User: I have a target and a starting antibody Fv, and I want to learn what makes a binder better here. The target is a Roadblock/LAMTOR2 domain-containing protein from Streptomyces, possibly one domain of a longer chain.
Target sequence: MTIEPRIREELHTLRDQVRHFQGGMVASVDGMVIAHDLPDIEPDGLAALTAAAIGVAKRLTEATGQGSFEESLTRGATGYIAAYSAGRRAVLTAVASTDTNVGRLHLQARKAAERIGALVDTAPHR
Starting Fv, heavy chain variable domain (HC) and light chain variable domain (LC): VH: EVQLQQSGPELVQPGASVKISCKTSGYRQTYHRVHWVKQSHGKSLEWIGGINMNDGITSYKQSFKDKATLTVDKSSSTAYMELNSLTSEDSAVYYCATEGLMYWGQGTLVTVSA VL: DILLTQSPAILSVSPGERVSFSCRASQSVDENLHWFQQRINGSPRLLIEYADDLESGIPSRFSGSGSGTDFTLTINSVESEDIADYYCQQNEEYPWTFGSGTKLEIK

The predicted pose of the binder on its target:
């Protein structure tokens, strides 16, 4: 049984739960897209950029003694890009406008990432 | 700006099927989800399920899995709900809604005659 | 399934009075509790999102509060146009569920 439809359902749920949500994506830590809900953003490009950014963020948490990477938030002029560890092998990326309640985004996205991580970590490789 | 237009009322016989449409407008691209809600005469609102306009992935309340079938036509921005094997208990107003439950259609009355 | 229990079933008040509607969830829904108004022959109308976020265009006499399992919708000074049924709804988990509603009557 493939996990992609279940992961897409999580992205759709997140869209319903977070006002001003613009899109979401789940990719492997190596930058390979697993599932996405991105209307205006090319998923492969975003996945590659996110993997690189998280690689740097992991080194920042290590260099400062802050422990394992968990999440990051990048604020642009018109919106946010947030990334959340989803188990050992995946990352959930969410895009939302600056009108988003960031606390609510984090709350809902962390729960989604936990469920997605469980799906990805228990899925057979191959 | 976002608007939902539902198909008109249906009078049907027991055992028949009916297909209700919900045309959405006001979106640049069709990534929104459409939810369906049943309201029986005299009251309760009951979530039936939801469907993503882009990929057709559905979520259903368990009690509706064998009663309702949700589909989409992305090219016309229209969501559909088909109700099968109708009984008098299916007589209700059926709503579509989007952006969670922020925008609602006008409702479609389904009456299953005795 | 998360059961939402609304009380009372009917509220009968005079114009200008303050009224409160109660919604209790059978398990925590965090802040994913929303309030709707439905006038006779109308579609439901979203009033309050996320327990306490007043929707644009809704009069400021409406407010919401609560988190977890206990939630309240309040109309500070009831007006005749507020005659309607009021529902709470949760989207914390599928299936999404509604309360049974509270009917507001004006004396």
């Amino acid at each position: 049984m493939t996990i992609e439809p279940r992961i897409r359902e999580e992205l759709h749920t997140l869209r319903d739960q977070v006002r001003h949500f613009q899109g979401g994506m789940v990719a492997s830590v190596d930058g390979m897209v697993i599932a996405h809900d991105l209307p205006d953003i090319e998923p492969d490009g975003l996945a590659a950029l996110t993997a690189a950014a998280i690689g740097v963020a992991k080194r920042l948490t290590e260099a400062t003694g802050q422990g394992s990477f968990e999440e990051s938030l990048t604020r642009g002029a018109t919106g946010y890009i947030a990334a959340y560890s989803a188990g050992r092998r995946a990352v959930l990326t969410a895009v939302a406008s600056t009108d988003t309640n960031v606390g609510r985004l984090h709350l809902q996205a962390r729960k989604a990432a936990e469920r997605i991580g469980a799906l990805v970590d228990t899925a057979p490789h191959r | 700006e976002v608007q939902l237009q539902q198909s008109g009322p249906e009078l049907v016989q027991p055992g028949a099927s009916v297909k209700i449409s919900c045309k959405t407008s006001g979106y640049r691209q069709t990534y929104h989800r459409v939810h369906w809600v049943k309201q029986s005469h005299g009251k309760s609102l009951e979530w039936i399920g939801g469907i993503n306009m882009n990929d057709g992935i559905t979520s259903y309340k368990q009690s509706f899995k064998d009663k309702a079938t949700l589909t989409v036509d992305k090219s016309s921005s229209t969501a559909y709900m088909e109700l099968n094997s109708l009984t008098s208990e299916d007589s209700a107003v059926y709503y579509c809604a989007t952006e969670g439950l922020m925008y609602w259609g006008q409702g479609t009355l389904v009456t299953v005659s005795a | 399934d998360i059961l939402l229990t609304q009380s009372p079933a009917i509220l009968s008040v005079s114009p200008g009075e303050r009224v409160s509607f109660s919604c209790r969830a059978s398990q925590s829904v965090d802040e994913n509790l929303h309030w709707f108004q439905q006038r006779i022959n109308g579609s439901p109308r979203l009033l309050i999102e996320y327990a306490d976020d007043l929707e644009s265009g809704i009069p400021s006499r409406f407010s919401g509060s609560g988190s977890g399992t206990d939630f309240t919708l309040t109309i500070n000074s009831v007006e005749s146009e507020d005659i309607a049924d009021y529902y709470c709804q949760q989207n914390e988990e599928y299936p999404w569920t509604f309360g049974s509603g509270t009917k507001l009557e004006i004396k």
Where on the target does this Fv sit?

Advisor: Mostly on two helical stretches. One runs through target residues P5, R8, E9, H12, T13, R15, D16 and Q17, with V18 and R19 in the loop just after it; the other carries R104, L107, Q108 and K111. D37 and P39 lie at the edge. The surface is rich in charge: arginines and a lysine alongside E9 and D16.

The two chains divide the work. In HC, R33 makes a salt bridge with target D16, H35 hydrogen-bonds to D16, and N52, D55 and I57 gather around target H12. In LC, the acidic residues D30, E31, E49, D53 and E92 pair with target K111, R104 and R19. Numbering simply counts along each chain, so it won't match antibody schemes such as Kabat. No binding has been tested in the lab: the structures, and every effect described here, are a model's predictions.

User: Start with HC Y31V, in CDR-H1. What does the tyrosine do, and what happens with valine?

Advisor: Y31 packs its ring against target P39, at the edge of the site. Y31V is predicted to be advantageous, a plain gain, so V31 is carried into the parent. Yet the valine has no lasting contact with the target. The contacts therefore don't explain the improvement; they suggest only that the tyrosine's packing on P39 is dispensable.

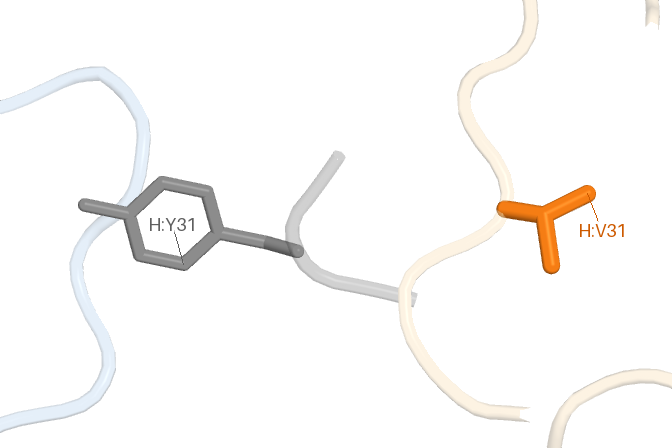
HC Y31V, with the old tyrosine in gray and the new valine in orange; no target residue, which would be blue, is close enough to be drawn. These views use one predicted model apiece and draw its polar contacts as dashes; the discussion ignores those that don't recur across predictions.

User: Next is HC N52Y, in CDR-H2, near the middle of the heavy chain's footprint.

Advisor: N52 is a compact polar residue that hydrogen-bonds to target H12 and packs against it. Replacing it with tyrosine is predicted to be severely damaging to binding, and the parent keeps N52. Y52 does find partners: it packs on target H12 and D37 and hydrogen-bonds to D37. But the hydrogen bond to H12 is gone, and the neighbors shift. HC H32 loses its packing on target R15 and P39, while HC R33 leaves R15 and forms a salt bridge with target E9. A likely reason is size: the large ring seems to displace an arrangement that suits a small side chain.

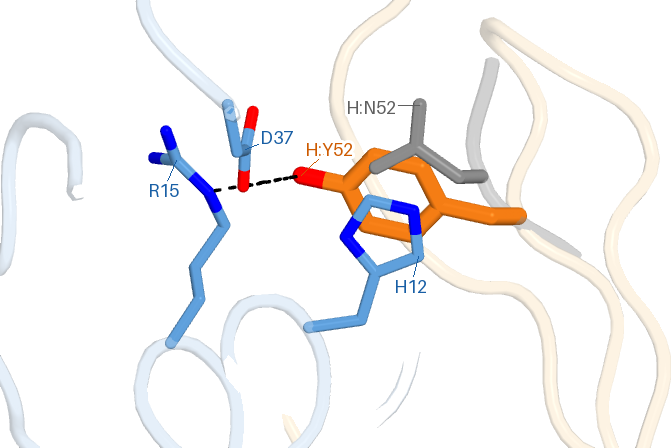
HC N52Y, drawn with target residues H12, R15 and D37.

User: On the light chain, take Y94H in CDR-L3.

Advisor: In the parent, Y94 packs on target E9 and hydrogen-bonds to T13. The substitution is predicted to be tolerated, with affinity expected to stay about level, so the parent is unchanged. H94 makes only a fleeting contact with T13, and HC S59 also loses its hydrogen bond to target E9. Since losing these contacts costs so little in the prediction, they probably contribute modestly.

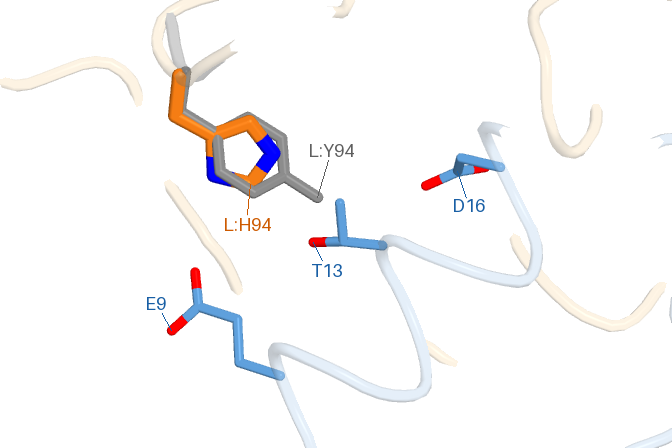
LC Y94H, drawn with target residues E9, T13 and D16.

User: Back to CDR-H2, with HC N54M. Is N54 doing much?

Advisor: Very little: it only grazes target D37 and P39. N54M is expected to leave affinity roughly where it was, and it isn't carried forward. M54 has no stable contact with the target. Nearby, LC Y94 moves its packing from target E9 to T13, and HC R33 no longer packs on R15. The methionine brings more greasy surface but finds nothing to bury it against, which may be why nothing is gained.

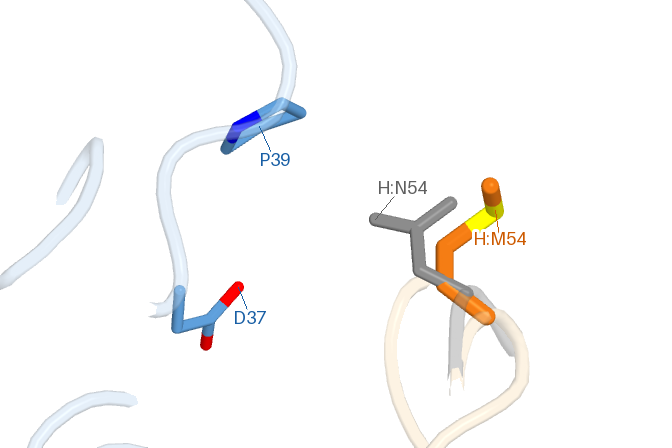
HC N54M, drawn with target residues D37 and P39.

User: What about LC N91S, in CDR-L3?

Advisor: N91 is held in two ways. Its side chain hydrogen-bonds to the backbone of target D16, and its own backbone hydrogen-bonds to Q17. The serine version is predicted to destabilize the complex strongly, so N91 stays in the parent. S91 merely brushes Q17. The loss spreads, too: HC R33 stops packing on D16, HC S59 loses its hydrogen bond to E9, and LC Y50 loses its hydrogen bond to the backbone of R19. Serine is still polar but shorter, so it may not reach what asparagine reaches.

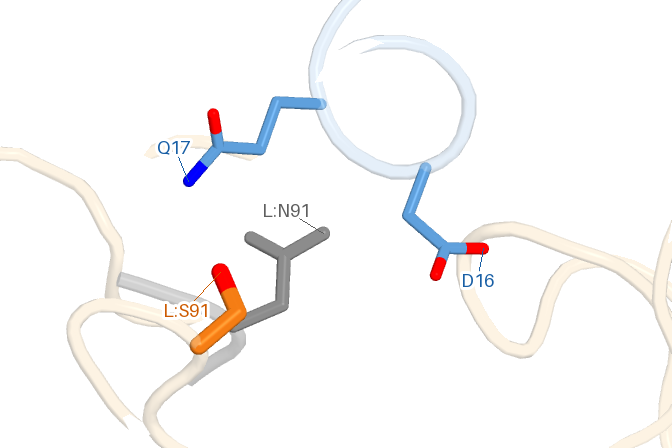
LC N91S, drawn with target residues D16 and Q17.

User: Then LC D53E, in CDR-L2. The charge is the same and the side chain is longer.

Advisor: D53 forms a salt bridge with target R104. Here the model sees a neutral change: the substitution is predicted to be tolerated, and the parent keeps D53. E53 retains the salt bridge with R104 and adds a hydrogen bond to N101, though the extra bond brings no predicted benefit. Keeping the negative charge opposite an arginine plausibly explains the tolerance.

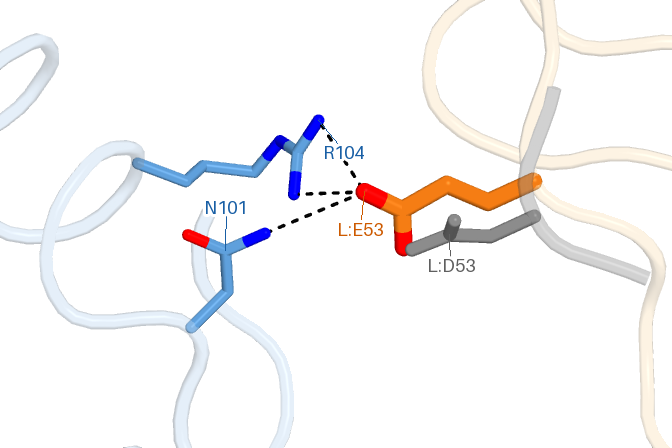
LC D53E, drawn with target residues N101 and R104.

User: LC D30L, in CDR-L1, removes a charge altogether.

Advisor: It does, and D30 uses that charge in a salt bridge with target K111. Even so, this design is predicted to bind about as well as the parent, which stays as it was. L30 packs on K111 instead, while LC Y94 gives up its packing on target E9. Lysine has a long aliphatic stretch as well as a charge, so a greasy neighbor may partly make up for the lost ion pair.

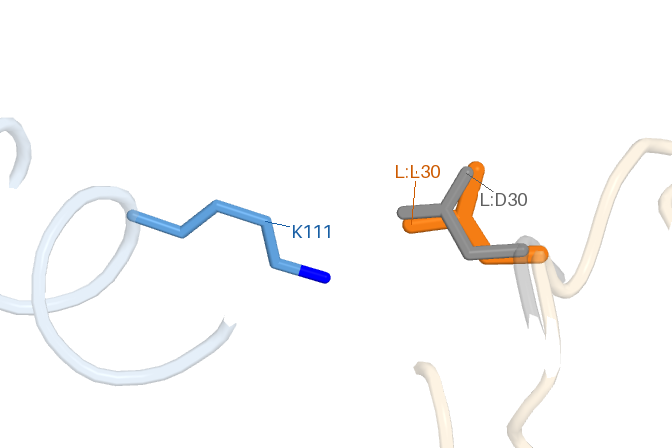
LC D30L, drawn with target residue K111.

User: Position 91 again, this time LC N91Q, which lengthens the side chain.

Advisor: The parent's N91 still has its side-chain hydrogen bond to the backbone of D16 and its backbone hydrogen bond to Q17. Glutamine is expected to reduce affinity, a clear loss though not as severe as serine's, and N91 remains. Q91 has only slight contact with D16 and Q17. LC N32 loses its hydrogen bond to target Q108, LC Y50 loses the one to the backbone of R19, and HC S59 loses the one to E9. With a shorter and a longer polar residue both disfavored, asparagine's length appears to suit this spot.

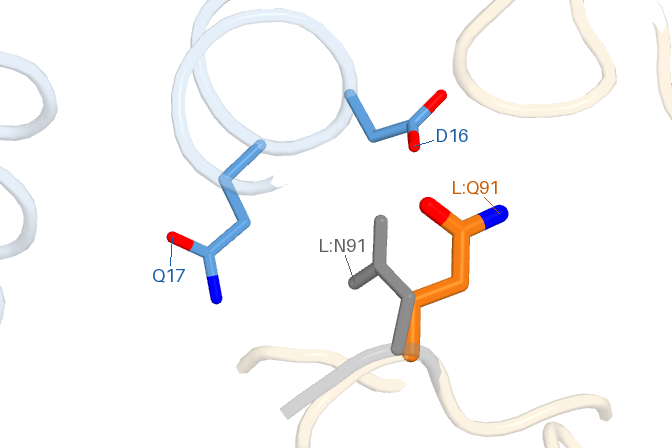
LC N91Q, drawn with target residues D16 and Q17.

User: HC I57L, in CDR-H2, swaps one hydrophobic residue for another.

Advisor: I57 packs on target P5, R8 and H12. Leucine is predicted to stabilize the complex, a plain improvement, so the parent now carries V31 and L57. L57 packs on R8, E9 and H12. The two side chains have the same number of carbons but branch differently, so the gain probably reflects shape more than greasiness.

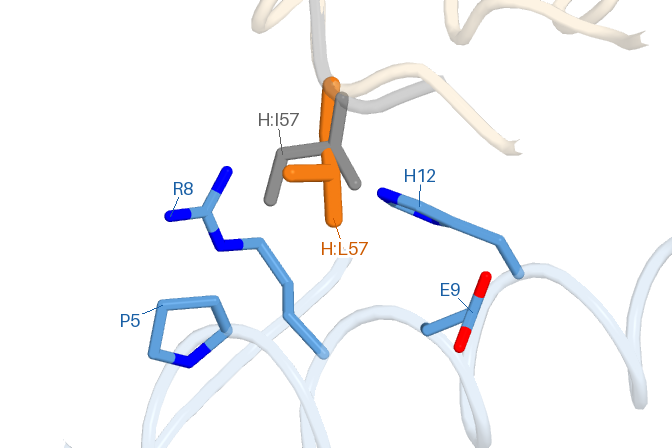
HC I57L, drawn with target residues P5, R8, E9 and H12.

User: Now HC N54S, at a position we've already visited.

Advisor: In the current parent, N54 has no lasting contact with the target. N54S is predicted to be neutral and is left out. S54 doesn't touch the target steadily either, so it fits that a small polar swap here changes little.

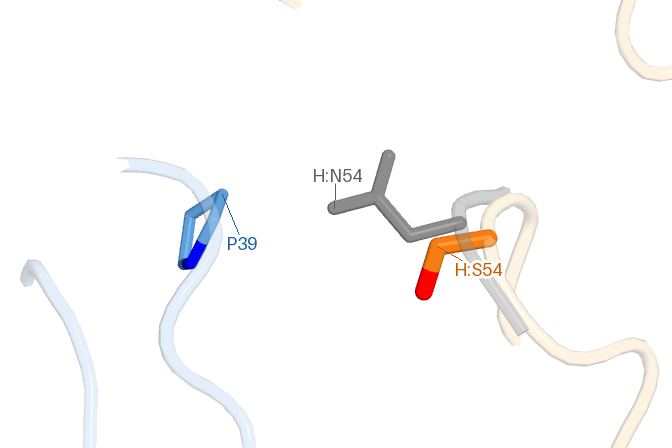
HC N54S, drawn with target residue P39.

User: LC D30E keeps the charge that D30L removed. How does it compare?

Advisor: D30 still pairs with target K111 in this parent. The glutamate is predicted to be tolerated, with no real shift in affinity, and D30 stays. E30 keeps the salt bridge with K111, while LC Y94 loses its packing on E9. Preserving the charge fits a neutral result, although leucine's similar outcome implies that the charge isn't essential.

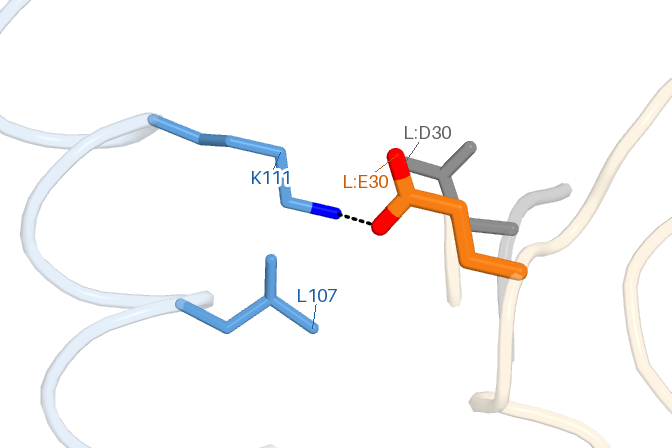
LC D30E, drawn with target residues L107 and K111.

User: LC N32Q, in CDR-L1, makes a side chain one carbon longer.

Advisor: N32 hydrogen-bonds to target Q108. N32Q is expected to enhance affinity, again a plain gain, and Q32 joins V31 and L57 in the parent. Its side chain now hydrogen-bonds to the backbone of Q17 and packs on both Q17 and Q108. Around it, LC D30 packs on L107, LC E92 hydrogen-bonds to Q108, and LC Y94 packs on T13 rather than E9. In exchange, HC R33 no longer packs on R15, nor HC E99 on D16. The longer side chain's reach to both helices is a plausible source of the benefit.

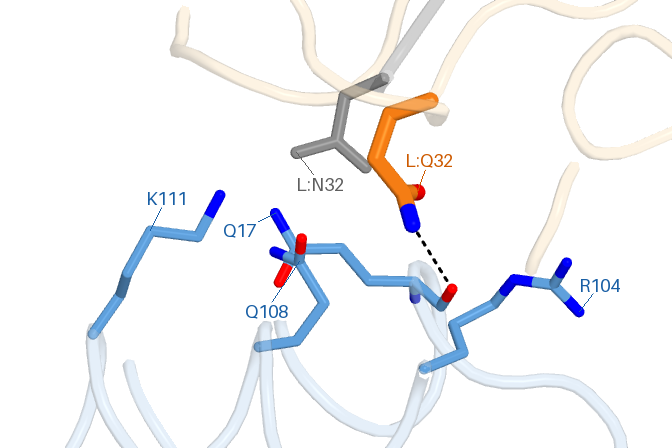
LC N32Q, drawn with target residues Q17, R104, Q108 and K111.

User: HC E99I, in CDR-H3, trades a charge for a greasy side chain.

Advisor: E99 packs on target R15. Isoleucine is predicted to make no real difference, so the parent keeps E99. I99 has only glancing contact with D16 and R19. HC R33 and H35 stop packing on D16, and H32 loses its hydrogen bond to R15. Against that, HC R28 forms a salt bridge with target D40, and V31 packs on R15 and hydrogen-bonds to it through its backbone. These gains and losses may roughly cancel.

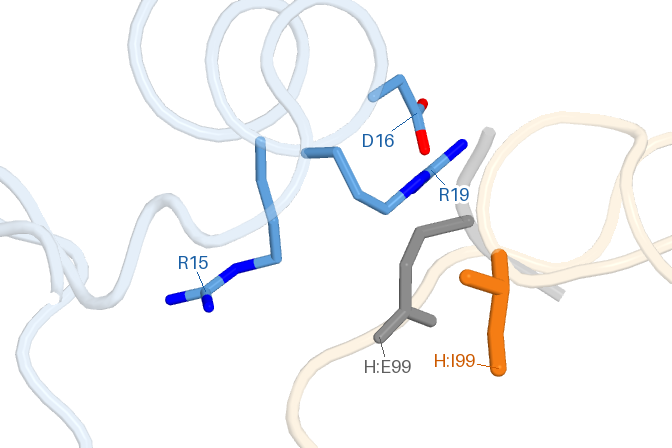
HC E99I, drawn with target residues R15, D16 and R19.

User: And LC Y50S, in CDR-L2?

Advisor: Y50 looks busy: its side chain hydrogen-bonds to the backbone of Q17 and R19, and it packs on Q17, R19 and R104. Nonetheless, Y50S is predicted to be tolerated, with affinity about equal to the parent's, and Y50 is retained. S50 packs on R104 and hydrogen-bonds to it through its own backbone. LC D52 gains a salt bridge with R104, while HC H32 loses its hydrogen bond to R15. The new ion pair may offset some of the lost tyrosine contacts.

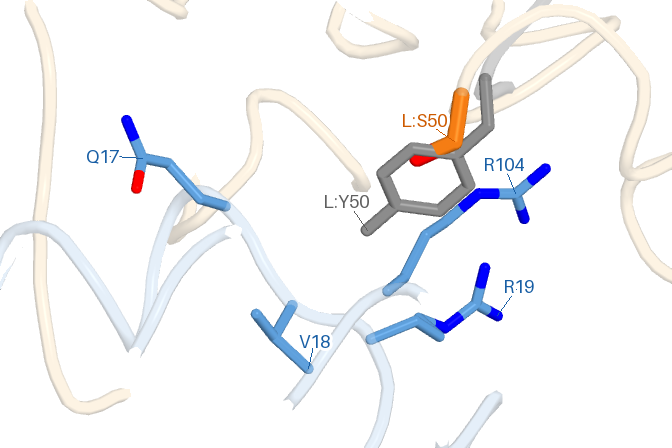
LC Y50S, drawn with target residues Q17, V18, R19 and R104.

User: So which design comes out on top?

Advisor: The parent as it now stands, HC Y31V + HC I57L + LC N32Q. It is predicted to bind far better than the starting Fv, and the model is confident in its pose.
Final design: VH: EVQLQQSGPELVQPGASVKISCKTSGYRQTVHRVHWVKQSHGKSLEWIGGINMNDGLTSYKQSFKDKATLTVDKSSSTAYMELNSLTSEDSAVYYCATEGLMYWGQGTLVTVSA VL: DILLTQSPAILSVSPGERVSFSCRASQSVDEQLHWFQQRINGSPRLLIEYADDLESGIPSRFSGSGSGTDFTLTINSVESEDIADYYCQQNEEYPWTFGSGTKLEIK

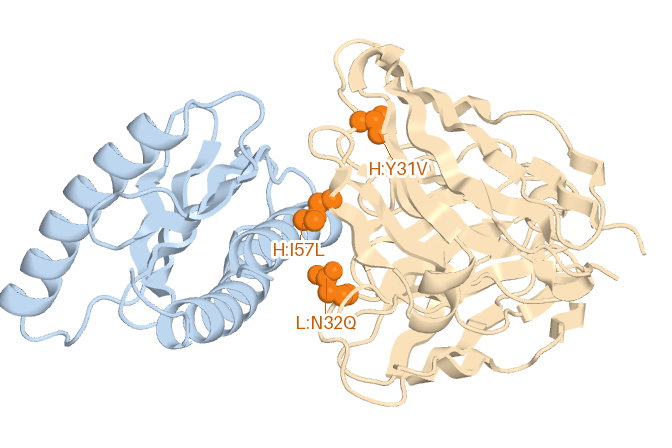
The whole final complex, with the target in pale blue, the binder in pale orange and the side chains that differ from the start as orange spheres.

User: What does this target want from a binder, then?

Advisor: The predictions favor a precise polar fit around D16 and Q17, a well-shaped hydrophobic contact beside H12, and acidic side chains facing the basic residues.

At LC 91, keep asparagine: both serine and glutamine are predicted to hurt. At LC 32, glutamine is favored over asparagine, probably because it reaches both Q17 and Q108. At HC 57, choose leucine over isoleucine, against R8, E9 and H12. At HC 52, keep the small polar asparagine beside H12 and avoid tyrosine's bulk. At HC 31, valine is favored over tyrosine, for reasons the contacts don't show.

Other positions have more freedom. LC 53 accepts either acid opposite R104, and LC 30 accepts aspartate, glutamate or leucine near K111. HC 54, HC 99, LC 50 and LC 94 each tolerate the substitutions tried, but only one at a time; combining them could behave differently. HC R33 and H35 at D16, and LC E31, E49 and E92 at the basic residues, look important from their contacts, but no substitution tests them. Keeping them is a cautious choice rather than a demonstrated need.

The broader lesson is that counting contacts isn't enough. Y52 gains partners and is predicted to fail, while V31 loses its only one and is predicted to help.